# Side-chain replacements in a minibinder against TnpV

The target was the TnpV protein from Eubacteriales.

Target sequence: MKNETTVRTEIHYAQVRDYQLPLLTLPQTDNHEPLGKYARMYRTYLKTQRPVLYSRMLLNGSLWPHLQDVQKTACEWLERTMTNLLDKYPAPDKERAQLLWVAHMNGLKAQAEEVVVREVVYTE

Starting binder sequence: SVDDLEAYVREARREMRRLRPGSPERQEIYQYAKRRILRAIAGGQDAPPETQRRIERLLRELEAAR

Folding the sequences together gives this model.
């Protein structure tokens, strides 16, 4: 009972102003490099909506490179979109209104993620 | 550089023209080219307007060749 080891999840972040934007990389699984959230969303999209394309990518060995490419592109777009939203909708002073600041940042992140999923992940 | 991106997209469009519309191989080439252009858009938002217009033109040309 004494030697429990906590497994730490590796989450990569980008700094956008004073906000740590999670890049949604999940813990590495058994035998492969970790897939980010957008890479996994894209894989599910291919499997369910583009099964012929998915099967071809799987058989010709290109699936992993495509998944990595989507994740990279999505993360760069998330940073760009978040920066643009913050320019348009500035956050309240974090030191004076921490709860309002958190709500504002979480709201903009949700909007930015909608853009990224539409423009990068769910593409034909 | 933008010159490298333009050359890459030109070659991608050339290869796509050799493939049947709707084929999985053509779709793979299109997706890589599109995502490379999208990354250039994201990384170039502070670039001169002429540079931004060159990158956006590449996206329009790729979509037209889809």
């Amino acid at each position: 009972m004494k030697n429990e080891t906590t497994v730490r999840t590796e989450i990569h972040y980008a700094q956008v102003r004073d906000y740590q934007l999670p890049l949604l990389t999940l813990p590495q699984t058994d035998n492969h490099e970790p897939l980010g959230k957008y890479a996994r969303m894209y894989r599910t999209y291919l499997k369910t909506q583009r099964p012929v394309l998915y099967s071809r990518m799987l058989l010709n060995g290109s699936l992993w490179p495509h998944l990595q490419d989507v994740q990279k592109t999505a993360c760069e777009w998330l940073e760009r979109t978040m920066t643009n939203l913050l320019d348009k909708y500035p956050a309240p002073d974090k030191e004076r209104a921490q709860l309002l600041w958190v709500a504002h940042m979480n709201g903009l992140k949700a909007q930015a993620e909608e853009v990224v999923v539409r423009e990068v992940v769910y593409t034909e | 550089s933008v010159d490298d991106l333009e050359a890459y997209v030109r070659e991608a469009r050339r290869e796509m023209r050799r493939l049947r519309p709707g084929s999985p191989e053509r779709q793979e080439i299109y997706q890589y080219a599109k995502r490379r252009i999208l990354r250039a858009i994201a990384g170039g938002q502070d670039a001169p307007p002429e540079t931004q217009r060159r990158i956006e033109r590449l996206l329009r040309e790729l979509e037209a060749a889809r």

All structures and effects on binding were computed, and none was tested experimentally.

## Tyrosine 32 to glycine

The binder's Tyr32, which lay against the target's His66 and Asp69, became glycine. This variant was a far poorer predicted binder than the starting design. It could not be placed reliably on the target, perhaps because glycine offers no packing surface and tends to loosen helices.

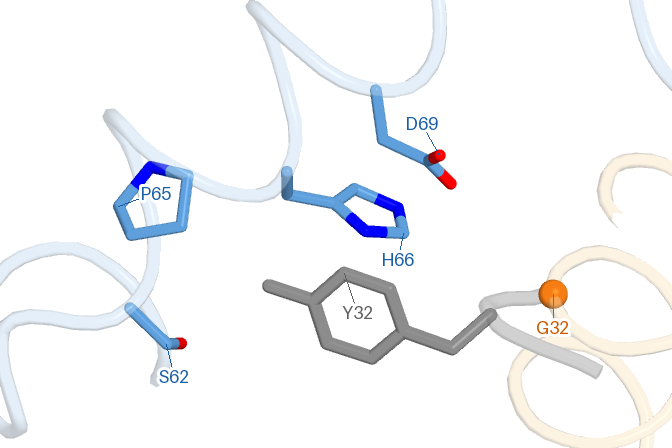
Tyrosine 32 (gray) to glycine (orange), with target residues Ser62, Pro65, His66 and Asp69 in blue. Dashes in these pictures mark polar contacts in a single prediction; some don't hold up in repeat predictions, and the text doesn't count them.

## Glutamine 45 to arginine

In a binder loop, arginine replaced Gln45, which touched the target's Arg80. The variant came out far ahead in the prediction and became the current lead. Arg45 kept that contact and reached the target's Thr83, hydrogen-bonded to Asn84 and formed a salt bridge with Asp87. These additions probably outweighed repulsion from the target's nearby Arg17.

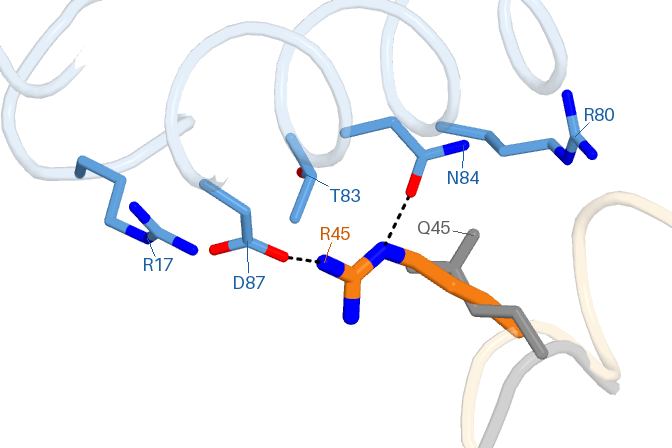
Glutamine 45 to arginine, with target residues Arg17, Arg80, Thr83, Asn84 and Asp87.

## Arginine 45 to glutamate

Glutamate next replaced Arg45, the partner of the target's Asn84 and Asp87. A much weaker binder than the current lead was expected. Glu45 paired with the target's Arg80, but this salt bridge apparently could not make up for losing Thr83, Asn84 and Asp87.

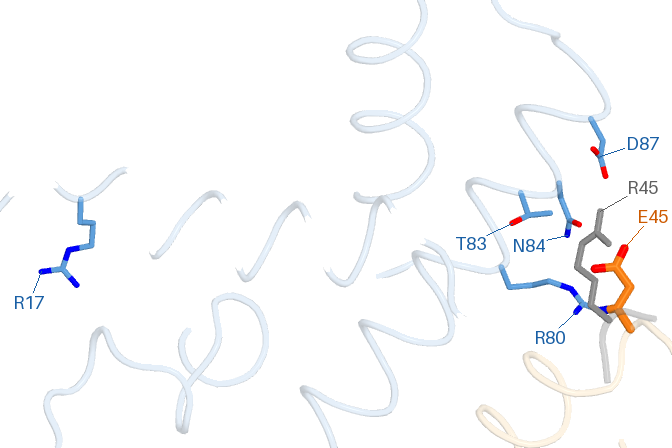
Arginine 45 to glutamate, near target residues Arg80, Asn84 and Asp87.

## Arginine 39 to histidine

Histidine replaced Arg39, which extended from the binder's second helix to pair with the target's Asp69, hydrogen-bond to Thr73 and touch Lys72 and Glu76. The prediction put this variant far behind the current lead. No dependable complex emerged; histidine is probably too short and too seldom charged for this role.

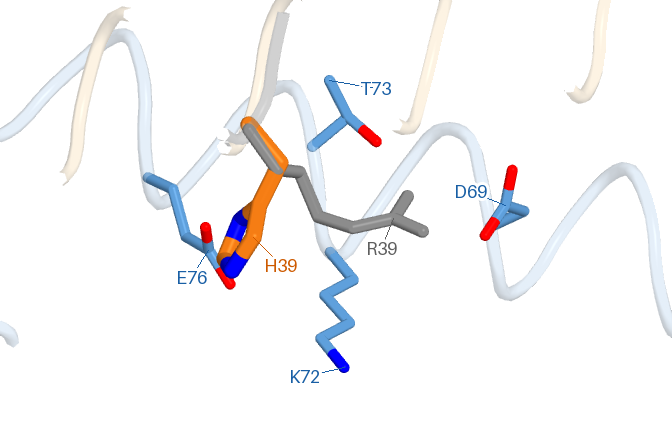
Arginine 39 to histidine, overlaid on the earlier pose beside target residues Asp69 and Thr73.

## Glutamate 25 to aspartate

The binder's Glu25, resting against the target's Arg56, was shortened to aspartate. The result was a poorer predicted binder. Asp25 formed a salt bridge with Arg56, but the binder's Glu28 lost its own, and its Gln27 lost a hydrogen bond to the target's Arg50. The exchange seemingly cost more than it returned.

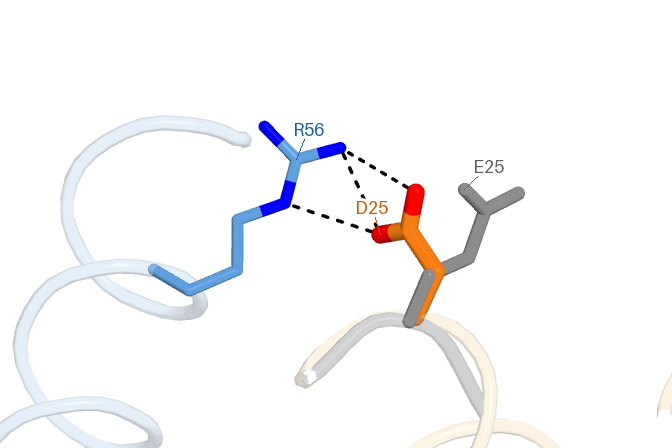
Glutamate 25 to aspartate beside target Arg56, with the earlier binder overlaid on the new pose.

## Glutamate 25 to methionine and leucine 38 to valine

Methionine replaced Glu25, beside the target's Arg56, and valine replaced Leu38, which met the target's Thr73, Trp77 and Val120. The pair fell far behind in the prediction, with no trustworthy binding arrangement. Valine's shorter reach and poorer fit in helices may have mattered, but neither replacement was tried alone.

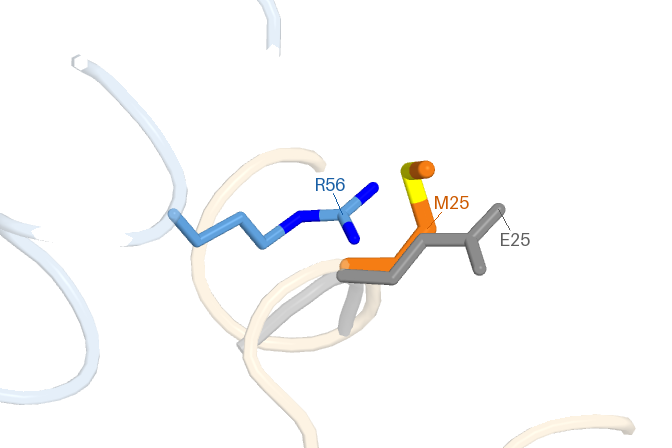
Glutamate 25 to methionine, overlaid on the earlier pose beside target Arg56.

## Glutamate 28 to leucine

The binder's Glu28 paired with the target's Arg56, touched Met57 and hydrogen-bonded to Asn60, Ser62 and His66. With leucine there, the variant was expected to be a much weaker binder. Leu28 nestled against the target's Leu53, Met57 and His66, but hydrophobic contact apparently could not substitute for the polar network.

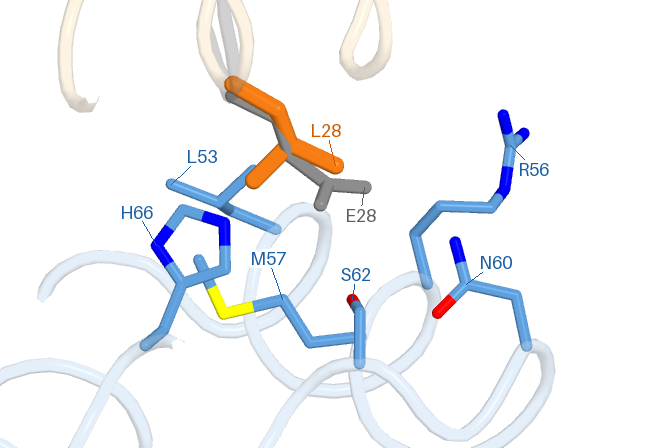
Glutamate 28 to leucine, among target residues Leu53, Arg56, Met57, Asn60, Ser62 and His66.

## Glutamate 28 to serine

Serine then took the place of Glu28 in that same network. This was a far poorer predicted binder than the current lead, and its position on the target was uncertain. Although serine can hydrogen-bond, it likely lacked the necessary length and charge.

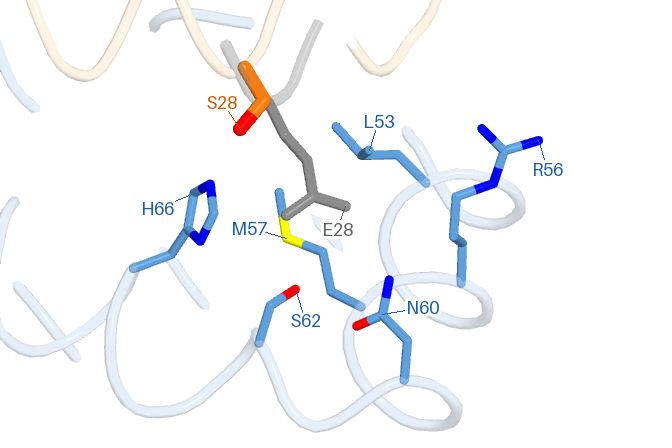
Glutamate 28 to serine, near target residues Arg56, Asn60, Ser62 and His66.

## Isoleucine 41 to aspartate

Late in the binder's second helix, Ile41 leaned on the target's Trp77 and was changed to aspartate. The variant came out far behind in the prediction. Modeling found no convincing complex, plausibly because a small, charged group makes a poor cover for an aromatic ring.

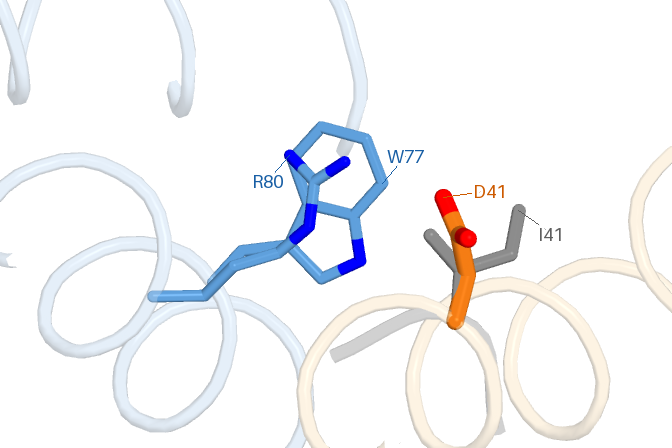
Isoleucine 41 to aspartate, overlaid on the earlier pose beside target Trp77 and Arg80.

## Arginine 45 to glutamine and alanine 65 to glutamate

Arg45, paired with the target's Asp87, reverted to glutamine, while Ala65, in the binder's third helix without lasting target contact, became glutamate. A much weaker binder was expected. Gln45 touched only the target's Arg80 and Glu65 found no steady partner, suggesting that the lost arginine contacts mattered, though Glu65 may have contributed.

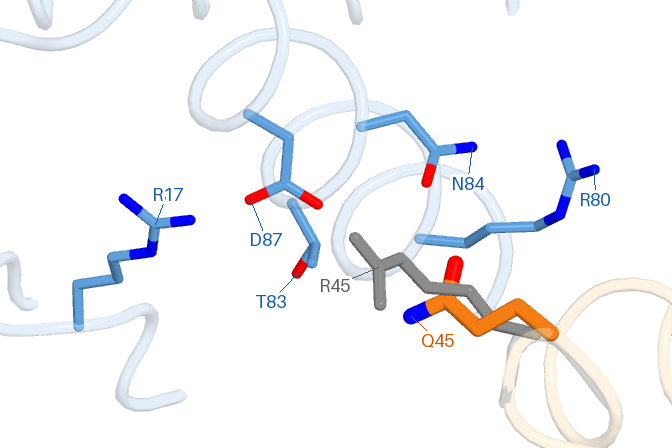
Arginine 45 to glutamine, near target residues Arg80, Asn84 and Asp87.

## Tyrosine 32 to histidine and arginine 35 to serine

Histidine replaced Tyr32, beside the target's His66 and Asp69. Serine replaced Arg35, which hydrogen-bonded to that histidine, paired with that aspartate and touched the target's Val70 and Thr73. Together they gave a far poorer predicted binder that could not be positioned reliably. Shrinking side chains on neighboring helical turns may have removed too much surface.

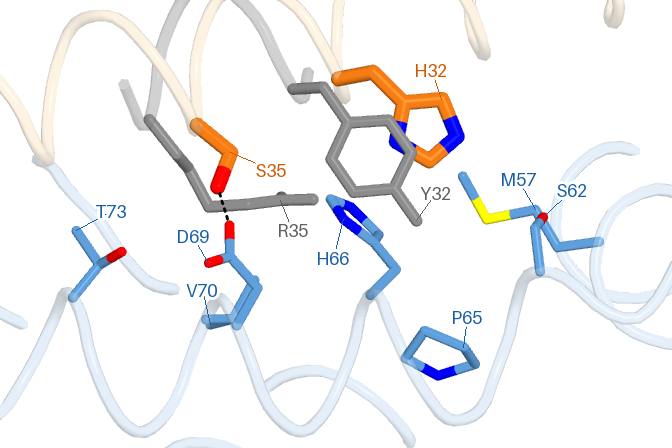
Tyrosine 32 to histidine and arginine 35 to serine, near target His66, Asp69 and Val70.

## Glutamate 25 to isoleucine and arginine 35 to lysine

This variant put isoleucine at Glu25, next to the target's Arg56, and lysine at Arg35, bonded to the target's His66 and Asp69. It finished far behind in the prediction, its binding geometry unresolved. Lysine keeps the charge but not arginine's flat hydrogen-bonding group, a possible cause that could not be separated from Ile25.

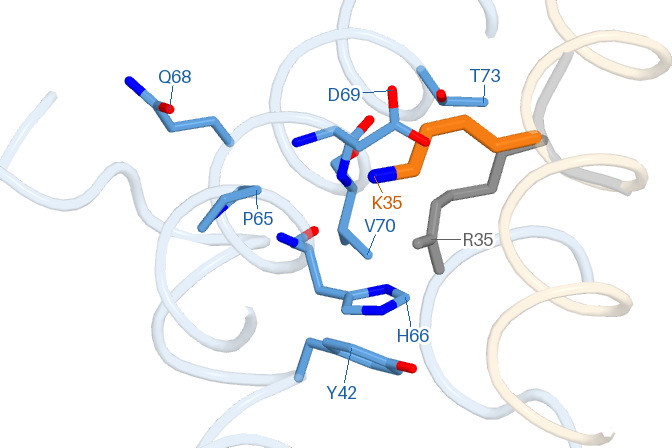
Arginine 35 to lysine, overlaid on the earlier pose near target His66 and Asp69.

## Glutamate 28 to alanine

The binder's Glu28, bonded to the target's Arg56, Asn60, Ser62 and His66, was trimmed to alanine. The variant was expected to be a much weaker binder. Ala28 only grazed the target's Met57 and His66, and hydrogen bonds gained elsewhere, to its Tyr42 and Thr123, seemingly did not offset the missing carboxylate.

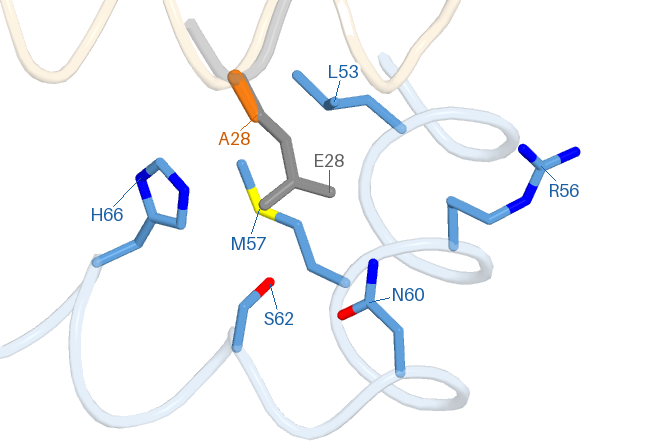
Glutamate 28 to alanine, near target residues Arg56, Met57 and His66.

## Arginine 39 to glutamine and arginine 66 to tyrosine

Glutamine replaced Arg39, a partner of the target's Asp69, and tyrosine replaced the terminal Arg66, which hydrogen-bonded to the backbone of the target's Glu124. The outcome was a far poorer predicted binder with no credible placement. Losing the charge at position 39 would fit the histidine result, although Tyr66 could share responsibility.

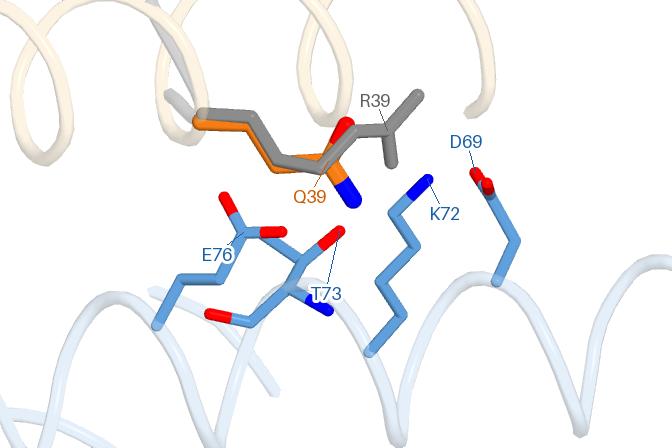
Arginine 39 to glutamine, overlaid on the earlier pose beside target Asp69 and Thr73.

## Glutamate 25 to arginine and arginine 35 to leucine

Glu25, against the target's Arg56, became arginine, and Arg35, bonded to the target's His66 and Asp69, became leucine. In the prediction, this variant came out behind the current lead. Leu35 preserved the packing without the polar bonds, while Arg25 brought a like charge close to Arg56. Either could explain the decline.

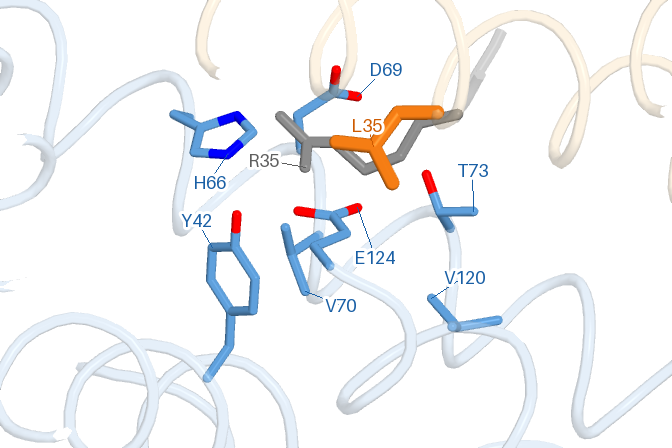
Arginine 35 to leucine, among target residues His66, Asp69, Val70 and Thr73.

## Arginine 45 to glutamine and aspartate 46 to asparagine

In the binder's loop, glutamine replaced Arg45, which reached the target's Asn84 and Asp87, and asparagine replaced Asp46, which had no persistent target contact. The variant was a poorer predicted binder. Gln45 retained only the target's Arg80 and Asn46 added no contact, again suggesting that arginine's reach and charge were useful.

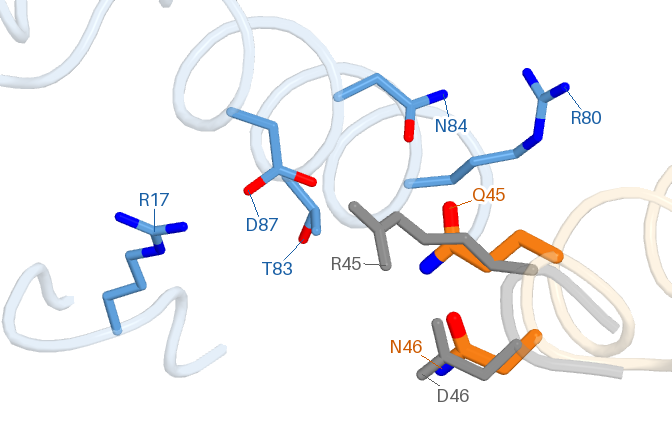
Arginine 45 to glutamine and aspartate 46 to asparagine, with target Arg80, Asn84 and Asp87.

## Glutamate 25 to valine and arginine 66 to lysine

Valine replaced Glu25, beside the target's Arg56, and lysine replaced Arg66, bonded to the target's Glu124. The prediction left this variant far behind. Val25 made no sustained contact, and Lys66 touched Glu124 without the backbone hydrogen bond; both losses may have counted.

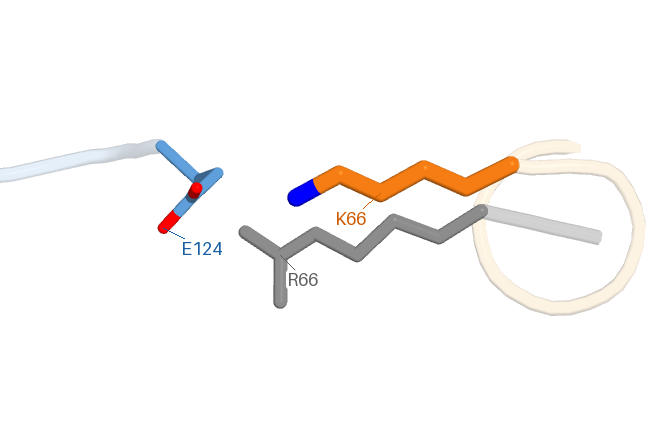
Arginine 66 to lysine, beside target Glu124.

## Tyrosine 32 to tryptophan and leucine 38 to methionine

Tyr32, against the target's His66 and Asp69, became tryptophan, and Leu38, against the target's Thr73, Trp77 and Val120, became methionine. This variant was expected to be a stronger binder and became the current lead.

Both residues kept those neighbors. Trp32 also reached the target's Pro65 and hydrogen-bonded to His66, while Met38 extended to the target's Glu119, although a backbone hydrogen bond to Trp77 disappeared. A broader ring and a longer, flexible chain probably covered more surface, but neither could be credited individually.

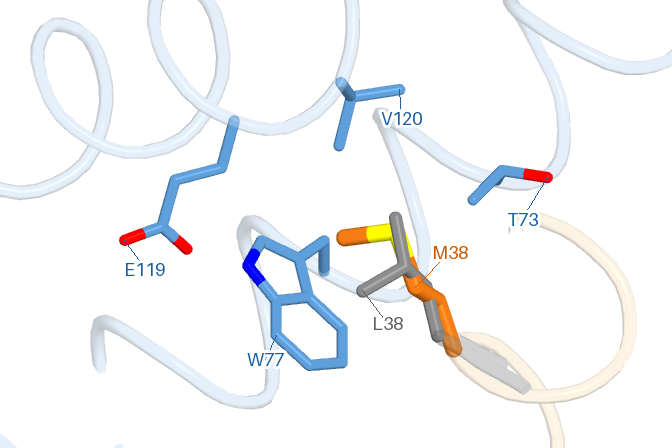
Leucine 38 to methionine, among target residues Thr73, Trp77, Glu119 and Val120.

## The final design

The best design carried glutamine 45 to arginine, tyrosine 32 to tryptophan and leucine 38 to methionine. It was a far better predicted binder than the starting design, with a confidently modeled interface.

Final binder sequence: SVDDLEAYVREARREMRRLRPGSPERQEIYQWAKRRIMRAIAGGRDAPPETQRRIERLLRELEAAR

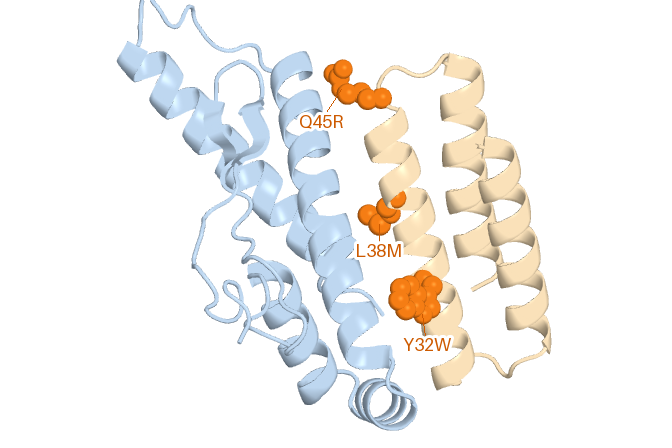
The final complex, with the target pale blue, the binder pale orange and the replaced side chains as orange spheres.

## What TnpV wants from a binder

The predictions favored an interface carried by the binder's second helix and the following loop. Position 28 called for glutamate, whose carboxylate engaged the target's Arg56, Asn60, Ser62 and His66. Arginine was preferred at position 39 and probably at 35, both facing the target's Asp69, and at position 45, within reach of its Asp87. Tryptophan at 32 and methionine at 38 were favored as a pair, and hydrophobic isoleucine at 41 suited the target's Trp77.

The predictions argued against small or nonpolar residues at binder position 28, glycine at 32, histidine at 39 and acids at 41 or 45. Every variant altering the binder's Glu25 or Arg66 also fell behind, though mostly alongside other replacements. A new salt bridge was not sufficient in these models when it came at the expense of existing polar contacts.